User: How does this starting minibinder sit on its target, an Asp23/Gls24 family envelope stress response protein?

Target: MSSDAAPAPDAAEAIASATLAVAGVSALHAGVVGEVATYLPGRRVNGVRLRDDSCEVHIVLEWGSPVVATADDVRTAIEPLVDVPVHVTVEDVAGPGDTL

Starting binder: MSEKERTLLALLEQILKKIEKKVSAKDYRKIRKQLRKIFKKLKTEQVEEILYKVLRALKRGPSPEEIKELIENVYEEAMWLEAANAAEKAKNQ

Backbone model:
Amino acid sequence: MSSDAAPAPDAAEAIASATLAVAGVSALHAGVVGEVATYLPGRRVNGVRLRDDSCEVHIVLEWGSPVVATADDVRTAIEPLVDVPVHVTVEDVAGPGDTL
Amino acid sequence: MSEKERTLLALLEQILKKIEKKVSAKDYRKIRKQLRKIFKKLKTEQVEEILYKVLRALKRGPSPEEIKELIENVYEEAMWLEAANAAEKAKNQ
């Protein structure tokens, strides 16, 4: 039955999932006014902006996670999913005890 | 610019945006100059430690005066680190 099949994830959704799977990432962040997002039919992928020449990902760190090492791990996780450079921005850090 | 430096520059800009919303324009201009000097003068790992310390302190919701004190304290720390870096370089020459 066709109703049982999940749609294949969009590239932006795959990028978001890969980002959230990285140790030290608490959440994706859409920027102050939602400017970092990918708009899909009926939904929005926050924190991922694909351009012709770059992929931007904005994250919230878990408390205590190292900034550069976590950003590097995110970039490494995303690089096989895209054919453009990946830029990772740390927008914020989760408060103490917000660890998922 | 290395990817590490790009990551830290982006973090610096996020920190500056957070501070700009919380302090006077005069205080912001001074803080911006101080933080940019830290970024320029220190080793990358020292910059990471200082910027992360600032980001975490901002999470406590400090008053404008507490922010000014925080930045003065990390700036003083940075100047000590710069002097230590210079002394270490001279010793290794």

Reply: Structures and outcomes here are computed, not measured, and reflect how a structure predictor rates each variant's interface. Binder helix 1 lies across a target helix (V67, V68, R75) and strand (H87 to V90). Binder helix 3 meets the target's W63 loop, V67, V68, D92 and V93. This design is our initial parent sequence, the running best against which variants are compared.

User: What do Q14→L and R56→W do to the binder?

Reply: The variant ranks far worse. In the parent sequence, Q14 on helix 1 rests against target T89 and E91, and R56 on helix 3 against target W63. With both made hydrophobic, no reliable pose is predicted, and neither replacement can be singled out.

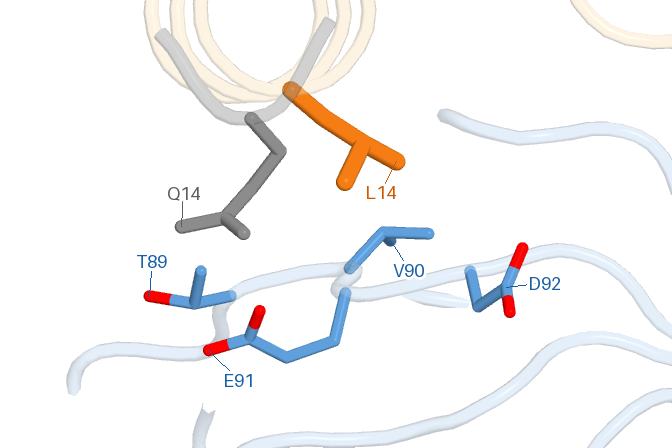
Q14→L near target T89 and E91, with the old side chain gray, the new one orange and target residues blue. Dashes in these pictures mark polar contacts in a single prediction; the text follows the consensus of the predictions, so the two can differ.

User: And E3→W with L8→W?

Reply: The modelled interface deteriorates sharply. On helix 1, E3 forms a salt bridge with target R75 and L8 touches target V68. Two bulky rings may not fit there, but their placement is uncertain.

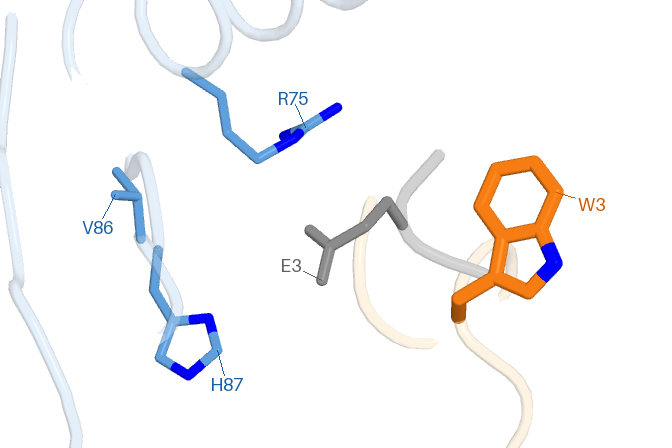
E3→W near target R75 and H87, overlaid on the parent pose.

User: What about E48→T alone?

Reply: It ranks much worse. E48, on helix 3, lies against target V67 and V68 and hydrogen-bonds to their backbone. Threonine is probably too short to do this, and the binder has no dependable pose.

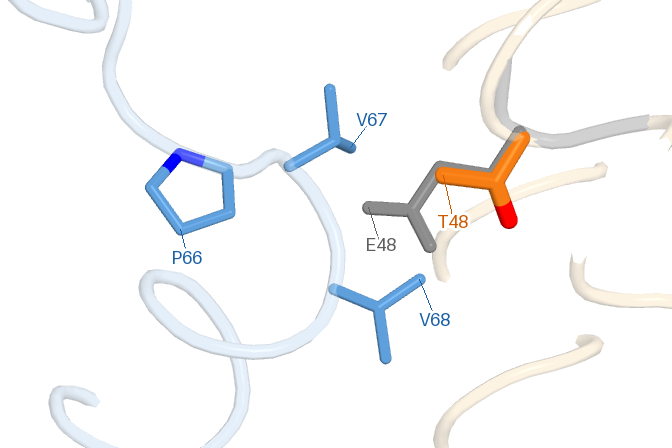
E48→T near target V67 and V68, overlaid on the parent pose.

User: How does L8→K with R56→K fare?

Reply: It ranks far worse, with its position on the target unresolved. Lysine would put a charge where L8 meets the nonpolar target V68, and it lacks arginine's flat end for lying against target W63. Either could matter.

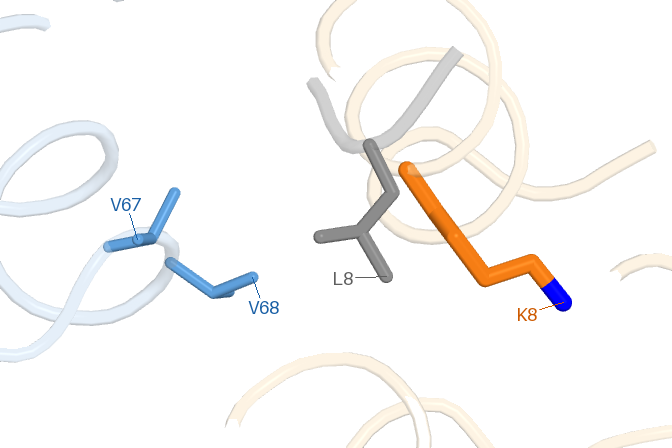
L8→K near target V67 and V68, overlaid on the parent pose.

User: What happens with T7→R and Y52→L?

Reply: The modelled interface deteriorates greatly. T7 on helix 1 only grazes target V67, A71, R75 and V88. Y52 on helix 3 contacts target L61, V67 and V93 and hydrogen-bonds to the G64 and S65 backbone. Arginine may crowd its site, though no trustworthy pose confirms this.

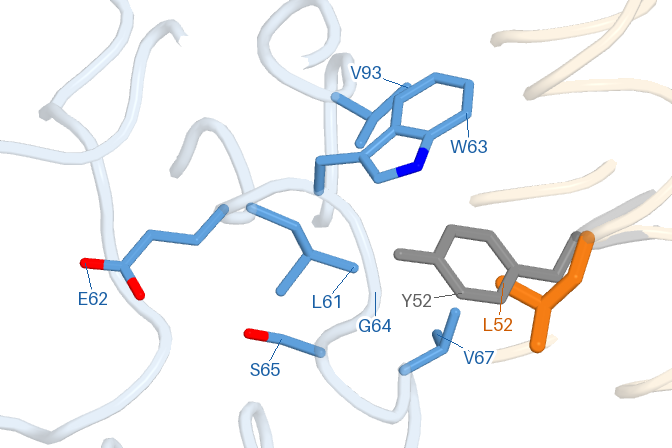
Y52→L near target G64, S65 and V67, overlaid on the parent pose.

User: And T7→D by itself?

Reply: That ranks far worse, and the binder cannot be placed reliably. Although target R75 is nearby, T7's other target neighbours are nonpolar, so burying a charge is probably costly.

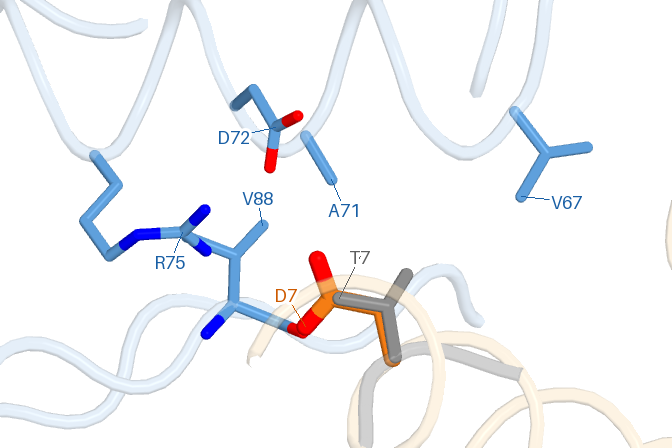
T7→D near target A71, R75 and V88, overlaid on the parent pose.

User: What about E3→Y with Y52→T?

Reply: The modelled interface improves, and this becomes the parent sequence. Y3 still leans on target R75, without the salt bridge. T52 gives up tyrosine's hydrogen bonds and only brushes target V67. These contacts do not explain the gain, and neither replacement can take sole credit.

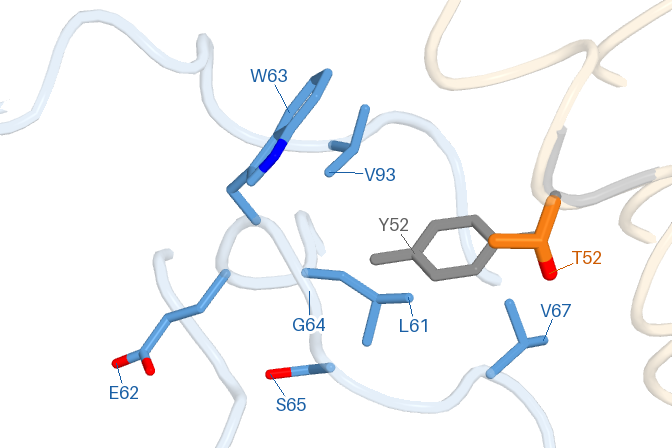
Y52→T near target G64, S65 and V67.

User: How about T52→L with R60→M?

Reply: The variant ranks better, so both helix 3 replacements carry forward. L52 now sits against target V67, while M60 keeps arginine's contact with target W63 and adds P96. Binder R56 also gains a hydrogen bond to the W63 backbone. Fuller nonpolar contact is a plausible reason for the pair's gain.

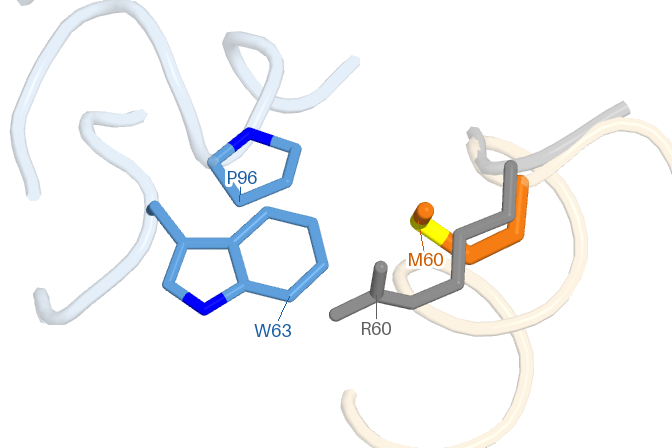
R60→M near target W63 and P96.

User: What do L11→R and L55→M do?

Reply: Together they rank far worse, leaving no clear pose. L11 on helix 1 nestles against target V67 and V90, and L55 on helix 3 against target D92 and V93. A charge between two valines is a likely problem, though methionine may contribute.

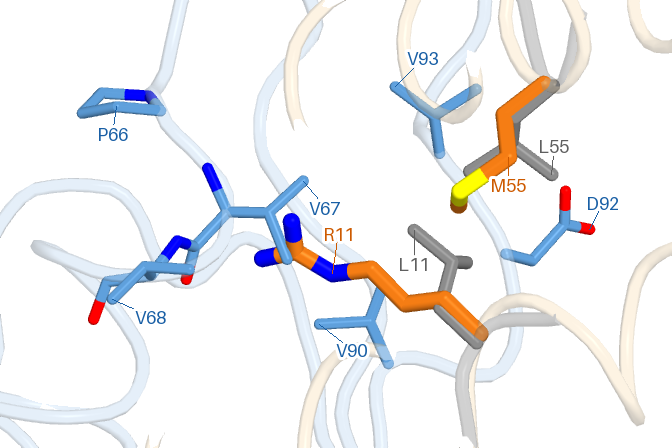
L11→R and L55→M near target V67, V90, D92 and V93, overlaid on the parent pose.

User: And T7→M with L55→I?

Reply: The modelled interface deteriorates severely. T7 rests on target A71 in this parent sequence, so methionine may lack room. Isoleucine branches nearer the backbone than leucine and may fit target D92 and V93 poorly. The pose is too uncertain to tell.

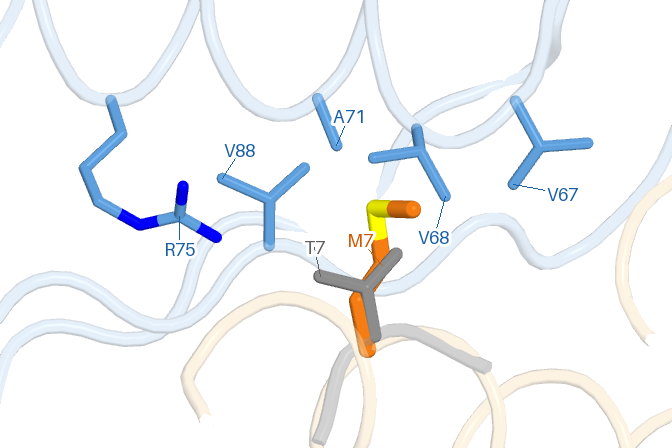
T7→M near target A71 and V88, overlaid on the parent pose.

User: What about T7→F with L52→I?

Reply: This ranks much worse and yields no reliable placement. A large ring replaces the small threonine beside target A71, which suggests crowding, while isoleucine may disturb L52's fit against target V67.

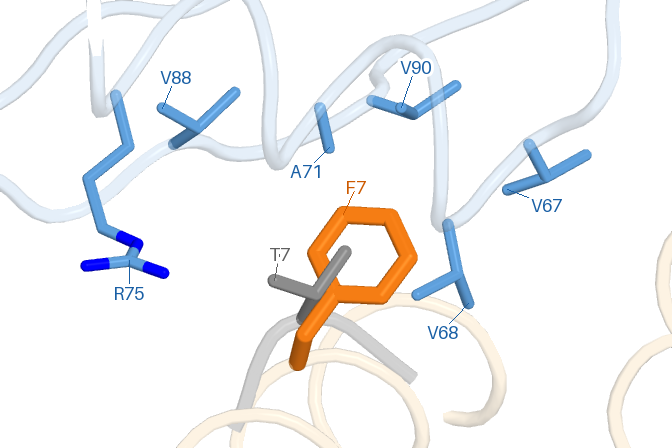
T7→F near target V67, A71 and V88.

User: How do R6→Y and E48→M fare?

Reply: They rank far worse, with the pose again in doubt. R6 on helix 1 normally lies against target H87. Methionine cannot reproduce E48's hydrogen bonds to the target backbone, which fits the E48→T result, but tyrosine's share is unknown.

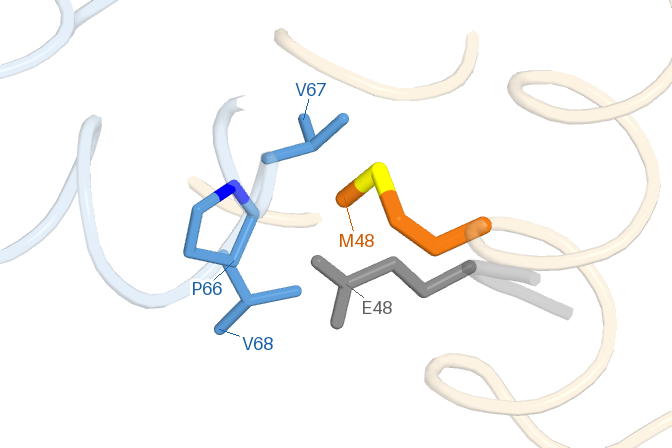
E48→M near target P66, V67 and V68.

User: What does R56→G do alone?

Reply: The modelled interface deteriorates sharply. R56 lies along target W63 and hydrogen-bonds to its backbone, whereas glycine hardly reaches W63 or V93. Binder R6 also loses target H87, and binder K59 loses target A94. The long side chain seems to steady more than its own site.

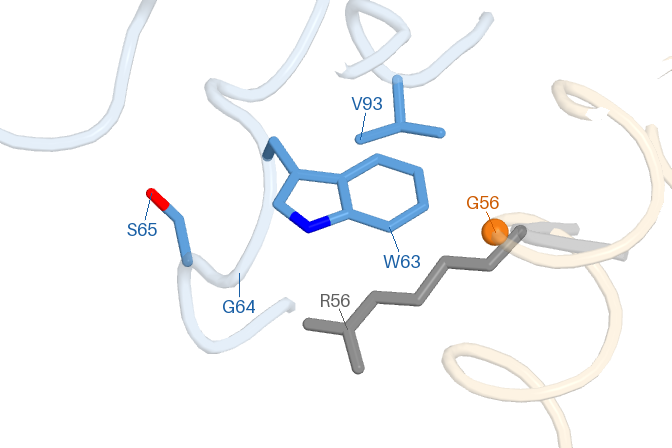
R56→G near target W63 and V93.

User: And L55→V?

Reply: It ranks far worse. Valine keeps leucine's contact with target V93 but not D92. Binder K18 loses its salt bridge to target D92, R56 its hydrogen bond to target W63, and R6 its contact with target H87. Leucine's extra reach apparently helps seat both helices.

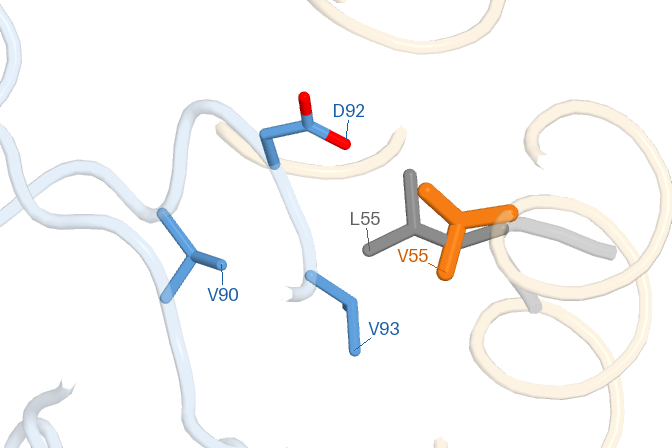
L55→V near target D92 and V93.

User: What about R6→H with K59→L?

Reply: The variant ranks much worse. K59 on helix 3 forms a salt bridge with target D92, hydrogen-bonds to the V93 backbone and touches W63, A94 and G95. Leucine keeps only W63. H6 merely grazes target H87, and binder R56 loses its hydrogen bond. The missing polar links probably matter, though the replacements are not separated.

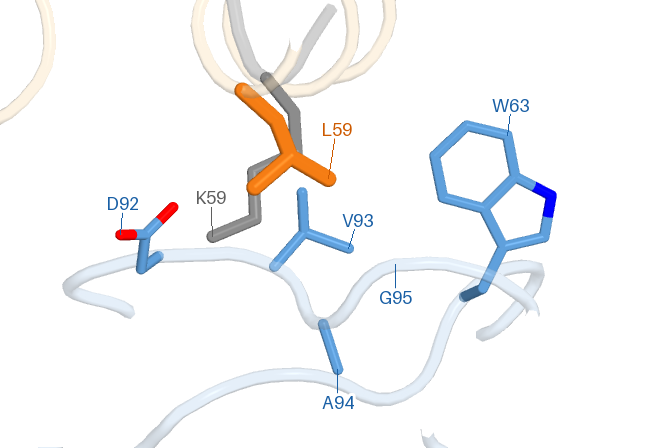
K59→L near target W63, D92 and V93.

User: What happens with L8→Y and L52→W?

Reply: The modelled interface deteriorates greatly, and the binder shifts. Y8 still meets target V68, while W52 reaches beyond target V67 to W63 and G64. Other contacts form with target W63, P66 and V68, but binder A10 and Q14 leave target T89, and Q14 also leaves E91. The larger rings may lever helix 1 off the strand.

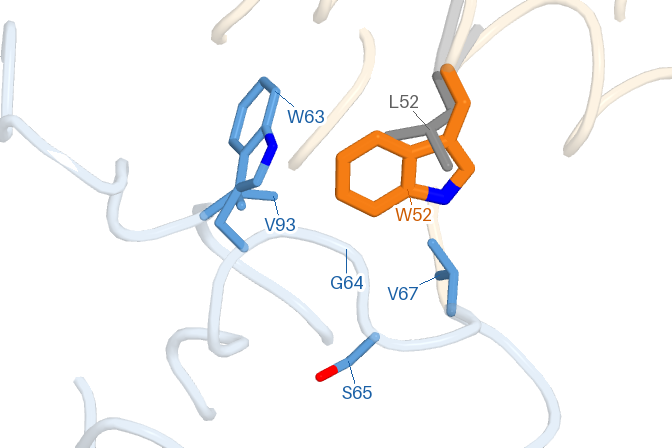
L52→W near target W63, G64 and V67, with the old binder overlaid on the new pose.

User: And A10→H?

Reply: It ranks worse. On helix 1, histidine keeps alanine's contact with target T89 and adds a hydrogen bond to it, so the contacts do not account for the decline.

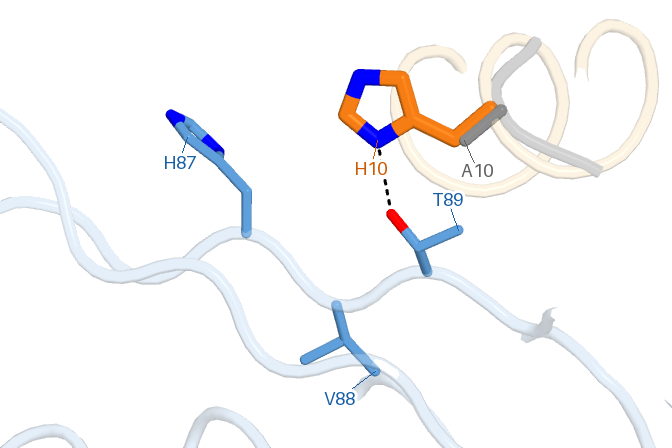
A10→H near target H87 and T89.

User: How does Q14→V fare?

Reply: The modelled interface improves, and V14 joins the parent sequence. Glutamine touches target T89 and E91, valine only E91. A compact side chain may sit more easily here, though the contacts offer no clear reason.

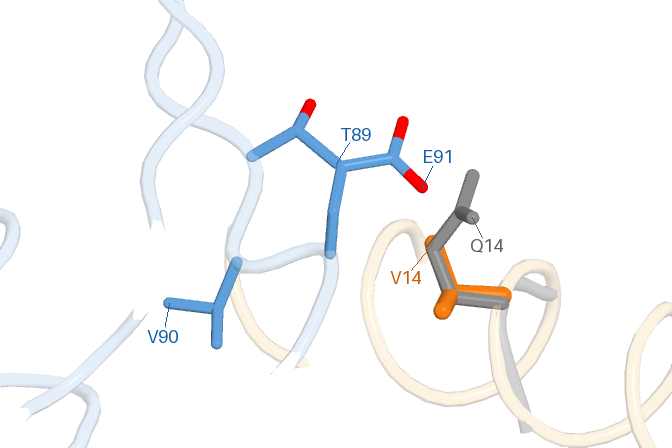
Q14→V near target T89 and E91.

User: What about T7→W with K18→N?

Reply: That ranks far worse, without a dependable pose. T7 lightly touches target V67, A71 and V88, where tryptophan may not fit. K18 on helix 1 forms a salt bridge with target D92 and hydrogen-bonds to the E91 backbone, and the shorter, neutral asparagine cannot supply that charge.

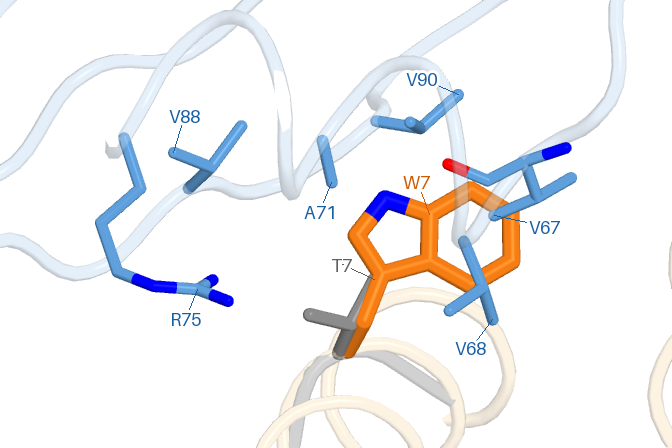
T7→W near target V67, A71 and V88, overlaid on the parent pose.

User: Which design is best overall, and what does this target want?

Reply: The best carries E3→Y, Q14→V, Y52→L and R60→M. It ranks far better than the start, and its interface is predicted with confidence.

Final binder: MSYKERTLLALLEVILKKIEKKVSAKDYRKIRKQLRKIFKKLKTEQVEEILLKVLRALKMGPSPEEIKELIENVYEEAMWLEAANAAEKAKNQ

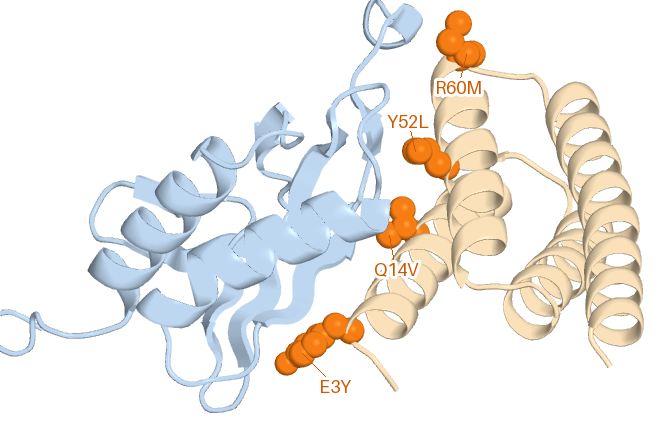
The final complex, with the target pale blue, the binder pale orange and side chains that differ from the start as orange spheres.

The predictions favor a nonpolar centre, with binder leucines 8, 11, 52 and 55 covering target V67, V68, V90 and V93. The evidence is clearest for L55, where even valine ranks far worse.

Around that centre they favor long, charged side chains: E48 bonding to the target backbone at V67 and V68, R56 lying against target W63, and K18 and K59 pairing with target D92. Single replacements support E48 and R56, while the lysines change only in pairs. Binder Y3 by target R75 and M60 also arrive in pairs, so their individual value is uncertain.

Along helix 1, the predictions prefer compact residues at T7, A10 and V14. They argue against charge or bulk at position 7, charges facing the target's valines, large rings at 8 and 52 together, and shortening 48, 55 or 56. An extra contact or hydrogen bond does not by itself make a better modelled interface.